The target is a DUF4288 domain-containing protein from Alphaproteobacteria, possibly just one domain of it: MAWYRLFACGEDFPVILDNNVEIVGFYTTRYIEAPTQGEAEALCSELLFEDEDLQPPPGDWSDLQSRIVFEEVEQVAEPVDIDDNFSFFPMDESDEEDY

The starting binder is a 126-residue nanobody: QVQLVETGGGLVQPGGSLRLSCTASGFSLRDAAPRWVRQAPGKGLEWLSGISRLDGTTTYADSVKGRFTISRDNAKNTLYLQMNSLQPDDTAVYFCAAALIEESSSPSSFRASVYWGQGTQVTVSS

Backbone model:
């Protein structure tokens, strides 16, 4: 078991903003305890896909696939107590802005 | 074709119990991250409970912890929500949802599609 700090970028998340469905991206940092980096990433991704602030409304979303990319993962000695915040941004066709 | 179908809603008196069922077709619930969500009249969506795809750990919102129990039967491909000690403010449409997650190895990335059932009405009234 080890602690990991994961910096994640989410893409194509349909969420409710101002009573409308918006397709957004986000950045977030999480601390996860897991046996390996791969397991930390898998657990973190599942927690993010289940996060209530990231859920689409009821409907047919079969043609939309949300994506999580871990841009940085670092093994650390201990977690830092931070807010589990999202930095949301509108999604557009410029993929270069997501790096 | 992926489908989720909820059953078991209805009218119940305060303090009563109900068990909701959600039968999945077109995929296996053991490979998904299933959950229950509700929407009370005039309110937004409230996540209630989920089961981890990775280790089967169950989690609950504070509003239902101790009263509601999520479970699944993989042989029947069915998700359950046992609801005890129901109160009038539990009145809502209850939805089953599941995220089908796939992993990519380079770069490390995960994709998901979320599927919803039609919802089932639960009414808690004297």
């Amino acid at each position: 078991m080890a602690w990991y700090r994961l910096f994640a970028c989410g893409e194509d998340f349909p969420v409710i903003l101002d009573n409308n469905v918006e397709i957004v991206g986000f950045y977030t940092t999480r601390y996860i305890e897991a046996p390996t980096q791969g397991e930390a990433e898998a657990l973190c991704s599942e927690l993010l896909f289940e996060d209530e602030d990231l859920q689409p409304p009821p409907g047919d979303w079969s043609d939309l696939q949300s994506r999580i990319v871990f841009e940085e993962v670092e093994q650390v000695a201990e977690p830092v107590d931070i807010d589990d915040n999202f930095s949301f941004f509108p999604m557009d066709e410029s993929d270069e802005e997501d790096y | 074709q992926v489908q989720l179908v909820e059953t078991g809603g209805g009218l119940v008196q305060p303090g009563g119990s109900l068990r909701l069922s959600c039968t999945a077709s077109g995929f296996s619930l053991r490979d998904a991250a299933p959950r229950w969500v509700r929407q009370a009249p005039g309110k937004g969506l409230e996540w209630l409970s989920g089961i981890s795809r990775l280790d089967g750990t169950t989690t609950y919102a504070d509003s239902v912890k101790g009263r509601f129990t999520i479970s699944r039967d993989n042989a029947k491909n069915t998700l359950y929500l046992q609801m005890n000690s129901l109160q009038p403010d539990d009145t809502a449409v209850y939805f089953c949802a599941a995220a089908l997650i796939e992993e990519s190895s380079s770069p490390s990335s995960f994709r998901a599609s979320v599927y919803w059932g039609q919802g089932t009405q639960v009414t808690v009234s004297s």

Residues are numbered sequentially along each chain, not by an antibody scheme. Every complex here is a predicted structure, and every effect on binding is computed rather than measured.

The site on the target comprises a helical stretch from Glu41 to Leu54, a proline-rich loop from Gln55 to Gln65, and a strand from Ser66 to Phe70. The nanobody's CDR2 meets the helix around Glu46, its CDR3 runs along the strand, and its framework rests against the loop's prolines. This design begins as the current lead.

## Mutant 1: all three CDRs

Is a mutant with glutamate in place of Arg35, asparagine in place of Ser52, phenylalanine in place of Pro107 and tyrosine in place of Ser113 a poorer binder than the current lead? Yes, it is predicted to be far poorer. In the lead, Arg35 hydrogen-bonds to target Gln55, and Ser52 to target Glu46. Disturbing those bonds may matter, but the mutant cannot be placed reliably on the target, so its contacts are unknown.

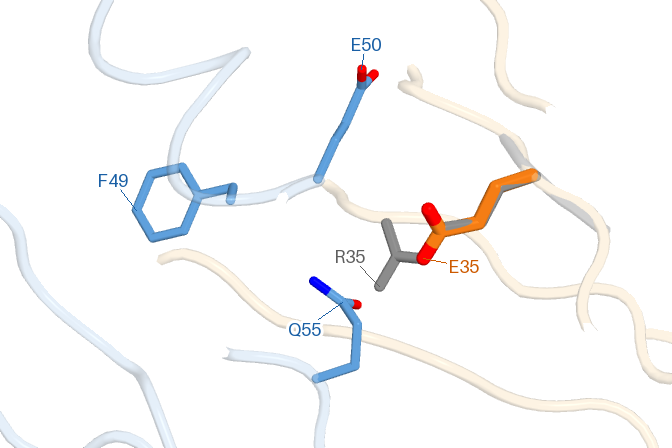
Glutamate (orange) in place of Arg35 (gray), overlaid on the lead's pose, with target Phe49, Glu50 and Gln55 (blue). Throughout, dashed lines are the polar contacts of just the one model drawn; the text follows the consensus of the predictions, so the two can differ.

## Mutant 2: positions 53, 54, 102 and 110

If the binder carries lysine in place of Arg53, phenylalanine in place of Leu54, arginine in place of Glu102 and glutamate in place of Phe110, does binding get stronger? No, predicted binding weakens sharply, and no dependable complex emerges. The lead's Phe110 sits between helix and strand, against target Glu41, Ala42, Ser45, Phe49 and Phe70. A carboxylate probably suits that partly nonpolar, partly acidic niche badly, though the other substitutions may contribute.

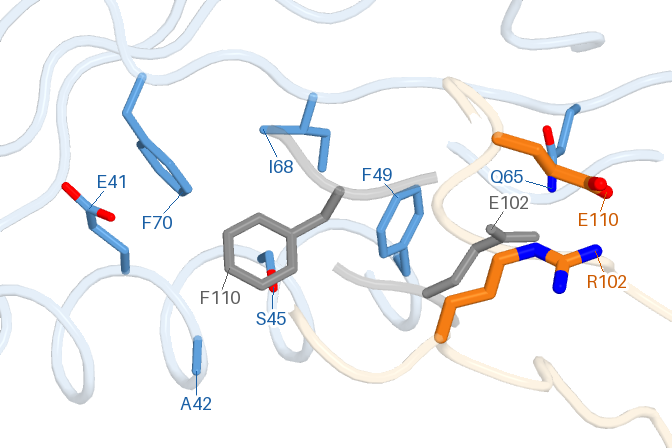
Glutamate in place of Phe110 and arginine in place of Glu102, overlaid on the lead's pose near target Glu41, Gln65 and Phe70.

## Mutant 3: CDR1 and CDR3

Would a mutant with tryptophan in place of Arg35, serine in place of Glu102, glutamine in place of Pro107 and tyrosine in place of Ala112 bind less well? Yes, far less well in the prediction, which leaves its placement uncertain. The lead's Ala112 touches target Phe49 while its backbone bonds to that of target Ser66. A residue held so close may have no room for a ring.

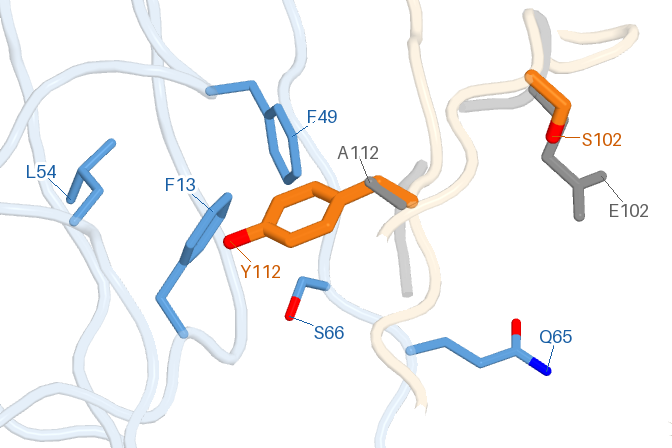
Tyrosine in place of Ala112 and serine in place of Glu102, with target Phe49, Gln65 and Ser66.

## Mutant 4: positions 54 and 112

How do tyrosine in place of Leu54 and lysine in place of Ala112 look for binding? Very poor: modelled binding deteriorates greatly, with no trustworthy pose. The lead's Leu54 lies on target Ala42, Leu43 and Glu46. Either substitution could be responsible, but a second large side chain at binder position 112 adds to the suspicion of crowding. The starting design remains the lead.

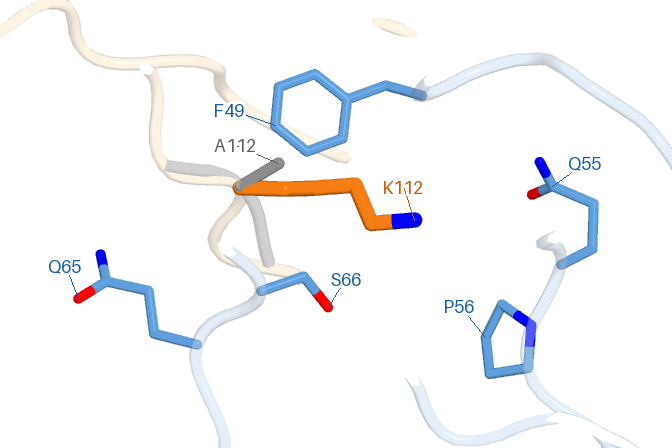
Lysine in place of Ala112, with target Phe49, Pro56 and Ser66.

## Mutant 5: neighbouring rings

What do phenylalanines in place of Ser113 and Val114 do to the strength of the complex? They strengthen it, by prediction. Ser113 only grazes target Leu64 and Gln65, whereas Phe113 rests on both and on Ser62. Val114 meets only target Pro56, whereas Phe114 also reaches Phe13 and Ser66. The rings plausibly cover surface that the smaller residues leave open. Binder Trp116 also gains a hydrogen bond to the backbone of target Pro56, and Arg53 a salt bridge to target Glu46. This mutant becomes the current lead.

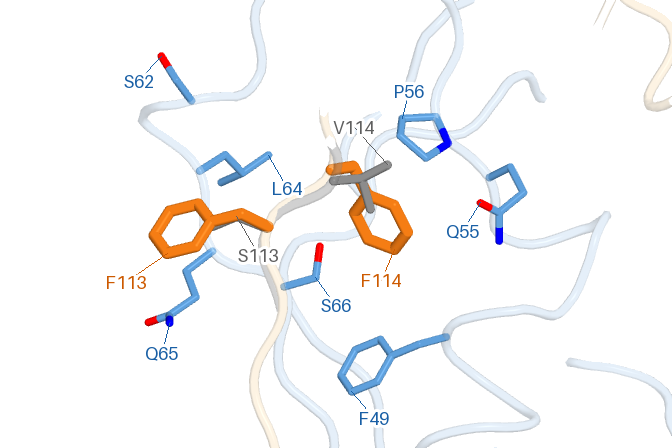
Phenylalanines in place of Ser113 and Val114, with target Pro56, Ser62, Leu64, Gln65 and Ser66.

## Mutant 6: positions 54 and 111

Do tyrosine in place of Leu54 and proline in place of Arg111 render the binder less effective? No, it is computed to be more effective. Pro111 keeps the packing against target Gln65 and Arg67 without holding a positive charge beside Arg67, which probably relieves repulsion. Tyr54 lies on target Leu43 and makes a backbone hydrogen bond with Glu46. The gain comes despite losing the Arg53 salt bridge and Phe110's contact with target Phe49. Both substitutions are carried forward, and tyrosine's presence here points to Lys112 as the trouble in mutant 4.

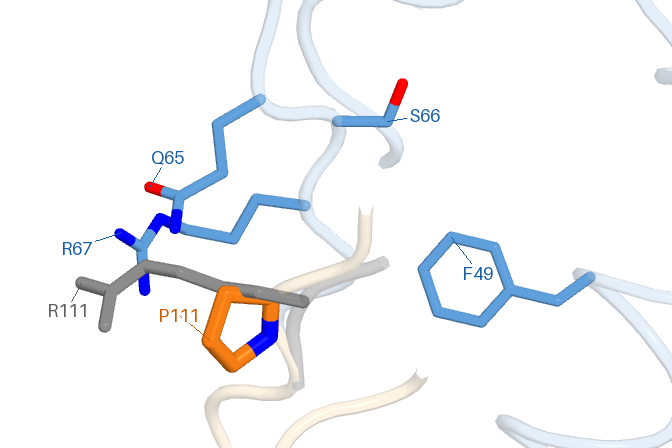
Proline in place of Arg111, with target Gln65, Ser66 and Arg67.

## Mutant 7: positions 53 and 107 to 109

Is the binder poorer with asparagine in place of Arg53, phenylalanine in place of Pro107, methionine in place of Ser108 and aspartate in place of Ser109? Yes, it is predicted to be poorer. Asp109 turns a hydrogen bond with target Arg67 into a salt bridge, and Met108 leans on target Phe70. However, target Glu46 loses its contacts with binder positions 52 and 53. Evidently a new salt bridge does not guarantee a net gain.

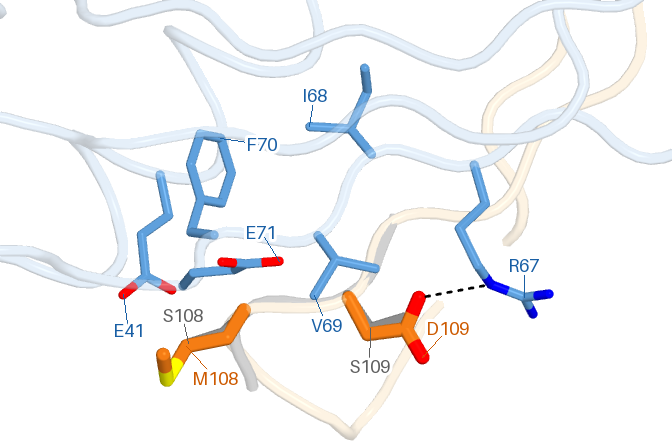
Methionine in place of Ser108 and aspartate in place of Ser109, with target Glu41, Arg67 and Phe70.

## Mutant 8: two smaller residues

With leucine in place of Tyr54 and glycine in place of Ala112, does binding get stronger? No, it is expected to stay about the same, so the lead stands. Leu54 still covers target Leu43. Gly112 gives up alanine's contact with target Phe49 but keeps the backbone bond to Ser66, suggesting that the methyl group is dispensable.

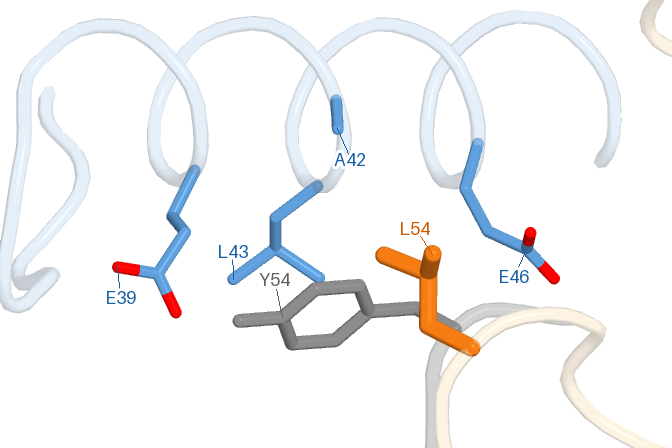
Leucine in place of Tyr54, with target Ala42, Leu43 and Glu46.

## Mutant 9: two leucines

Would a mutant with leucines in place of Arg53 and Ile101 bind less well? No, about as well in the model, and the lead is unchanged. Leu53 still lies against target Glu46, while its backbone hydrogen bond shifts to Glu50. Leu101 loses touch with target Glu46 but retains Phe49. The lead does not seem to depend on a positive charge at position 53.

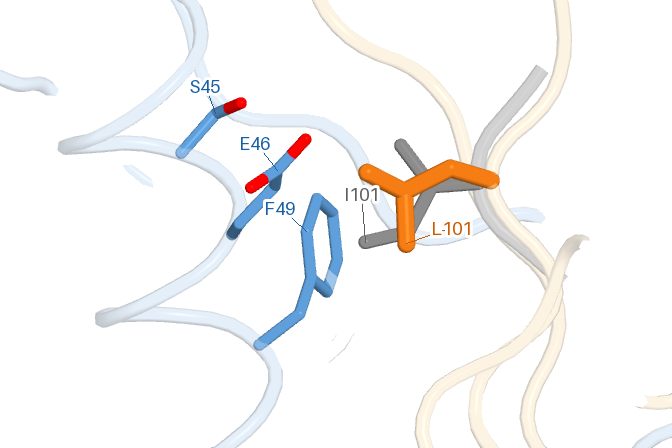
Leucine in place of Ile101, with target Ser45, Glu46 and Phe49.

## Mutant 10: positions 101 and 114

How do methionine in place of Ile101 and glycine in place of Phe114 look? Very poor: predicted binding falls steeply, and the pose is unresolved. The lead's Phe114 spans target Phe13, Phe49, Pro56 and Ser66, and glycine has no side chain to fill this largely hydrophobic patch. That is the likelier cause, although methionine might also disturb Ile101's seat on the target helix.

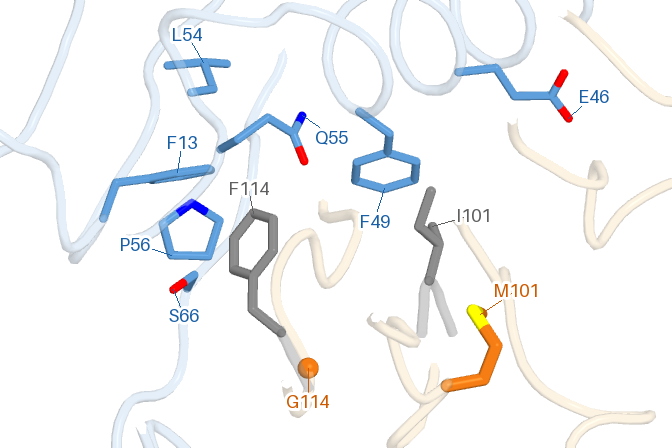
Glycine in place of Phe114 and methionine in place of Ile101, with target Phe13, Glu46, Phe49 and Pro56.

## Mutant 11: positions 53 and 108

What do phenylalanine in place of Arg53 and lysine in place of Ser108 do to the complex? Nothing notable to its computed strength, and neither is kept. Phe53 lies across target Glu46 and Glu50. Lys108 trades serine's hydrogen bond to target Glu41 for packing against Phe70. Its backbone bond with target Phe70 survives, which may explain the tolerance.

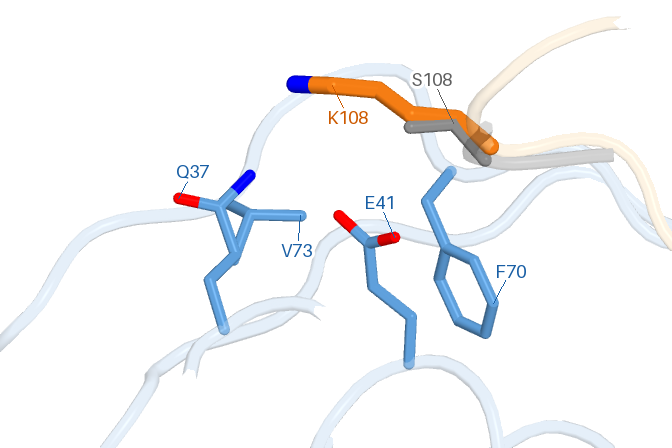
Lysine in place of Ser108, with target Glu41 and Phe70.

## Mutant 12: two valines

Do valines in place of Ser109 and Phe114 make the binder less effective? Yes, according to the prediction. Val109 exchanges a hydrogen bond to target Arg67 for contact with Val69. Val114 reaches only target Pro56, losing Phe13, Phe49 and Ser66. Being nonpolar is apparently insufficient at binder position 114, where reach seems to count too.

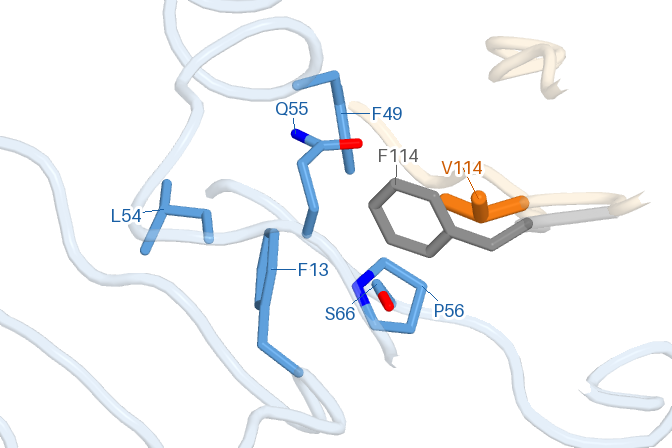
Valine in place of Phe114, with target Phe13, Phe49 and Pro56.

## Mutant 13: positions 33, 52, 110 and 112

Is a mutant with proline in place of Ala33, arginine in place of Ser52, aspartate in place of Phe110 and glycine in place of Ala112 a poorer binder? Yes, much poorer as modelled, with no credible arrangement on the target. In the lead, Ala33 touches target Glu50 and Ser52 bonds to target Glu46. Both could suffer, but the echo of mutant 2 is suggestive: an acid again replaces the ring beside target Glu41.

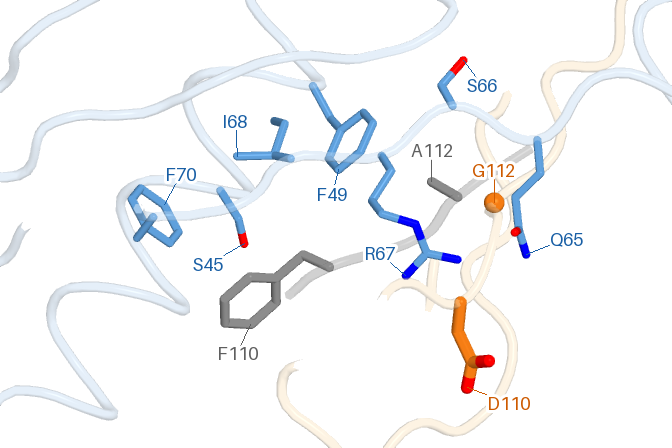
Aspartate in place of Phe110 and glycine in place of Ala112, overlaid on the lead's pose near target Ser45, Ser66 and Phe70.

## Mutant 14: positions 35, 53, 54 and 113

If the binder carries proline in place of Arg35, glutamine in place of Arg53, leucine in place of Tyr54 and tryptophan in place of Phe113, does binding strengthen? No, it is predicted to weaken. Pro35 cannot supply arginine's hydrogen bond to target Gln55, and Trp113, though larger, loses target Leu64. Binder positions 52 to 54 also let go of target Glu46. The cost may be spread over these losses.

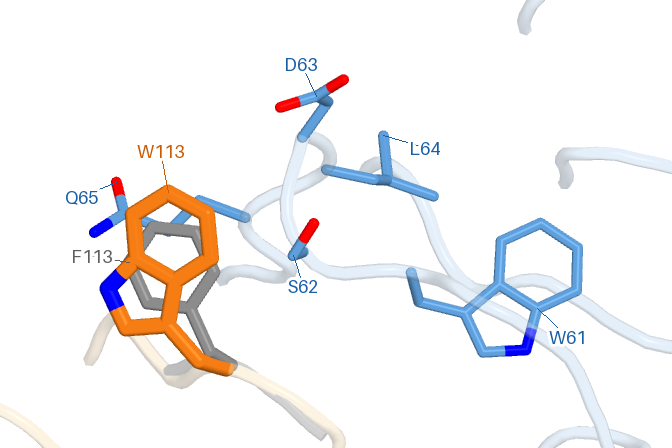
Tryptophan in place of Phe113, with target Ser62, Leu64 and Gln65.

## Mutant 15: positions 110 and 114

Would a mutant with glutamine in place of Phe110 and methionine in place of Phe114 bind less well? Yes, computed binding is far weaker, and no pose is reliable enough to interpret. Flexible chains replace the rings that meet target Phe70 and Phe13, respectively. Neither newcomer is charged, so lost shape and nonpolar surface are plausible causes.

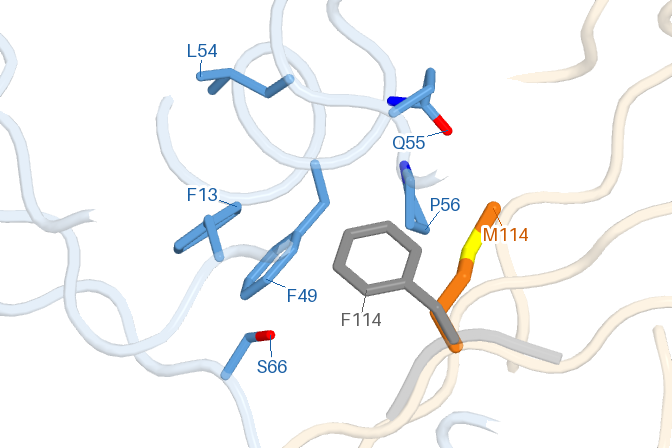
Methionine in place of Phe114, overlaid on the lead's pose near target Phe13, Phe49 and Pro56.

## Mutant 16: leucine and tryptophan

How do leucine in place of Tyr54 and tryptophan in place of Pro111 look for binding? Poor; it deteriorates in the model. Trp111 touches target Gln65 and Arg67 just as proline does, and Leu54 reaches target Leu43, Glu46 and Leu47. Target Glu46 gains a salt bridge but loses hydrogen bonds, so the contacts give no clear explanation. Since mutant 8 tolerates Leu54, suspicion falls on tryptophan, perhaps because it lacks proline's backbone restraint.

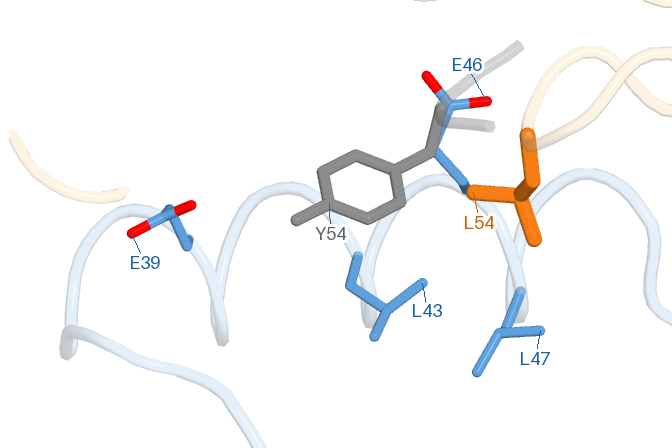
Leucine in place of Tyr54, with target Leu43, Glu46 and Leu47.

## Mutant 17: charges in CDR2

What do lysine in place of Arg53 and glutamate in place of Tyr54 do to the complex? They are expected to weaken it. Lys53 forms a salt bridge with target Glu46, but Glu54, while keeping tyrosine's contacts, brings a negative charge close to that same carboxylate. Repulsion on this acidic helix may outweigh the new pairing.

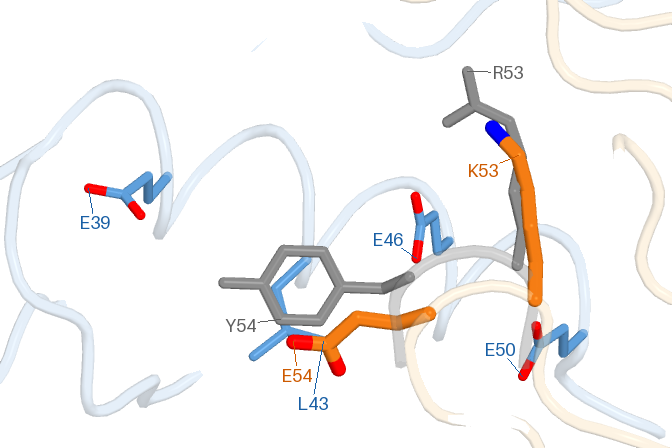
Glutamate in place of Tyr54 and lysine in place of Arg53, with target Leu43, Glu46 and Glu50.

## Mutant 18: positions 111 and 114

Do tryptophan in place of Pro111 and valine in place of Phe114 render the binder less effective? Yes, far less effective, by prediction. Trp111 keeps proline's partners, but Val114 again meets only target Pro56, and binder Trp116 loses its hydrogen bonds to the backbone of target Pro56 and Pro57. The suspects from mutants 12 and 16 seem to compound each other. Mutant 6 remains the current lead.

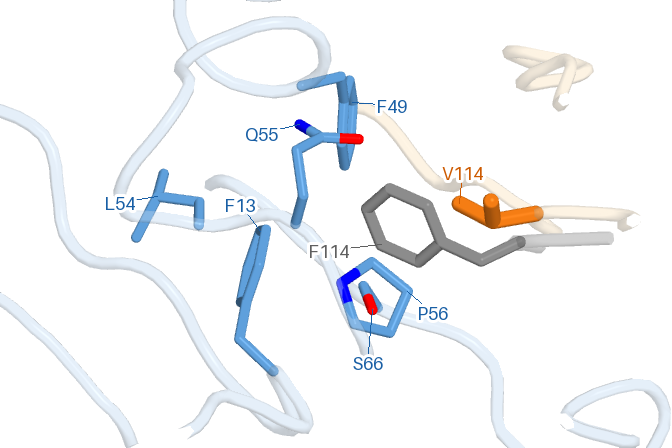
Valine in place of Phe114, with target Phe13, Phe49, Pro56 and Ser66.

## Mutant 19: positions 52, 99, 109 and 112

Is the binder poorer with arginine in place of Ser52, threonine in place of Ala99, valine in place of Ser109 and glycine in place of Ala112? No, it is predicted to be better, and it becomes the current lead. Arg52 gives up serine's bond to target Glu46 and only brushes Leu47 and Glu50, while binder Arg53 regains its salt bridge. Thr99 stays against target Phe49, Val109 swaps target Arg67 for Val69, and Gly112 keeps its backbone bond. Binder Phe114 gains target Pro14 and loses Ser66. No single substitution can take the credit, but the presence of Val109, Arg52 and Gly112 here makes them less likely culprits in mutants 12 and 13.

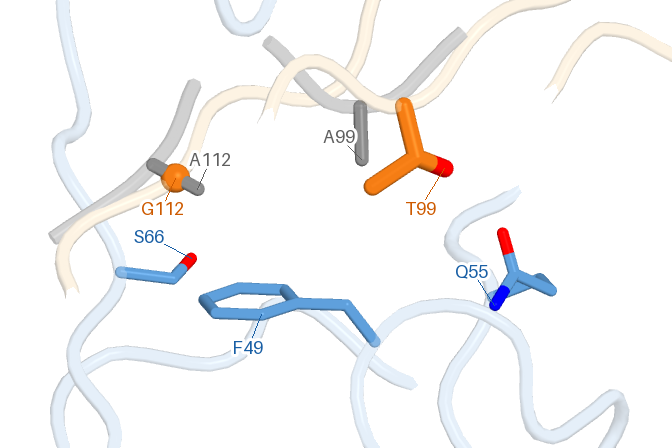
Glycine in place of Ala112 and threonine in place of Ala99, with target Phe49, Gln55 and Ser66.

## What this target wants

The best design combines the substitutions of mutants 5, 6 and 19. Its interface is modelled with confidence, and it is predicted to bind far better than the start.

Its sequence is: QVQLVETGGGLVQPGGSLRLSCTASGFSLRDAAPRWVRQAPGKGLEWLSGIRRYDGTTTYADSVKGRFTISRDNAKNTLYLQMNSLQPDDTAVYFCAATLIEESSSPSVFPGFFYWGQGTQVTVSS

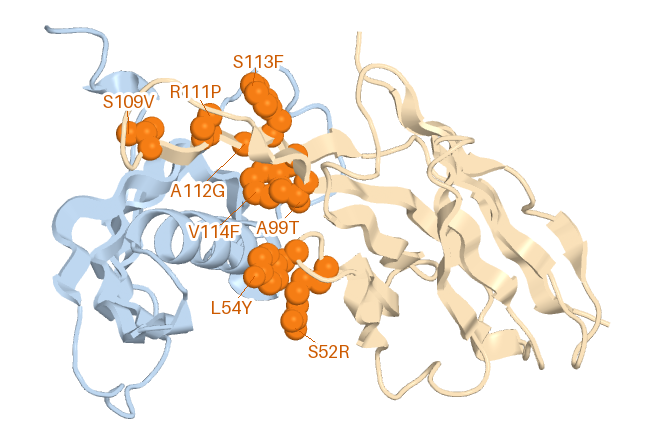
The final complex, with the target pale blue, the binder pale orange and side chains that differ from the start as orange spheres.

Because every mutant carries several substitutions, preferences at single positions remain inferences. Above all, the predictions favor phenylalanines at binder positions 110 and 114, the first between the target's helix and strand, the second on target Phe13, Pro14, Phe49 and Pro56. Between them, they favor proline at 111, glycine or alanine at 112, and phenylalanine at 113 against the target loop. The backbones of binder residues 108, 110 and 112 pair with the target strand.

Around this core, the favored design keeps Arg35 bonded to target Gln55, and framework Leu45, Phe95 and Trp116 on the loop's prolines. Tyrosine or leucine at binder position 54 covers target Leu43, while positions 53, 108 and 109 allow some variety.

The predictions argue against acidic or polar replacements at binder position 110, smaller residues at 114, bulk at 112, tryptophan at 111, and like charges beside target Glu46 or Arg67.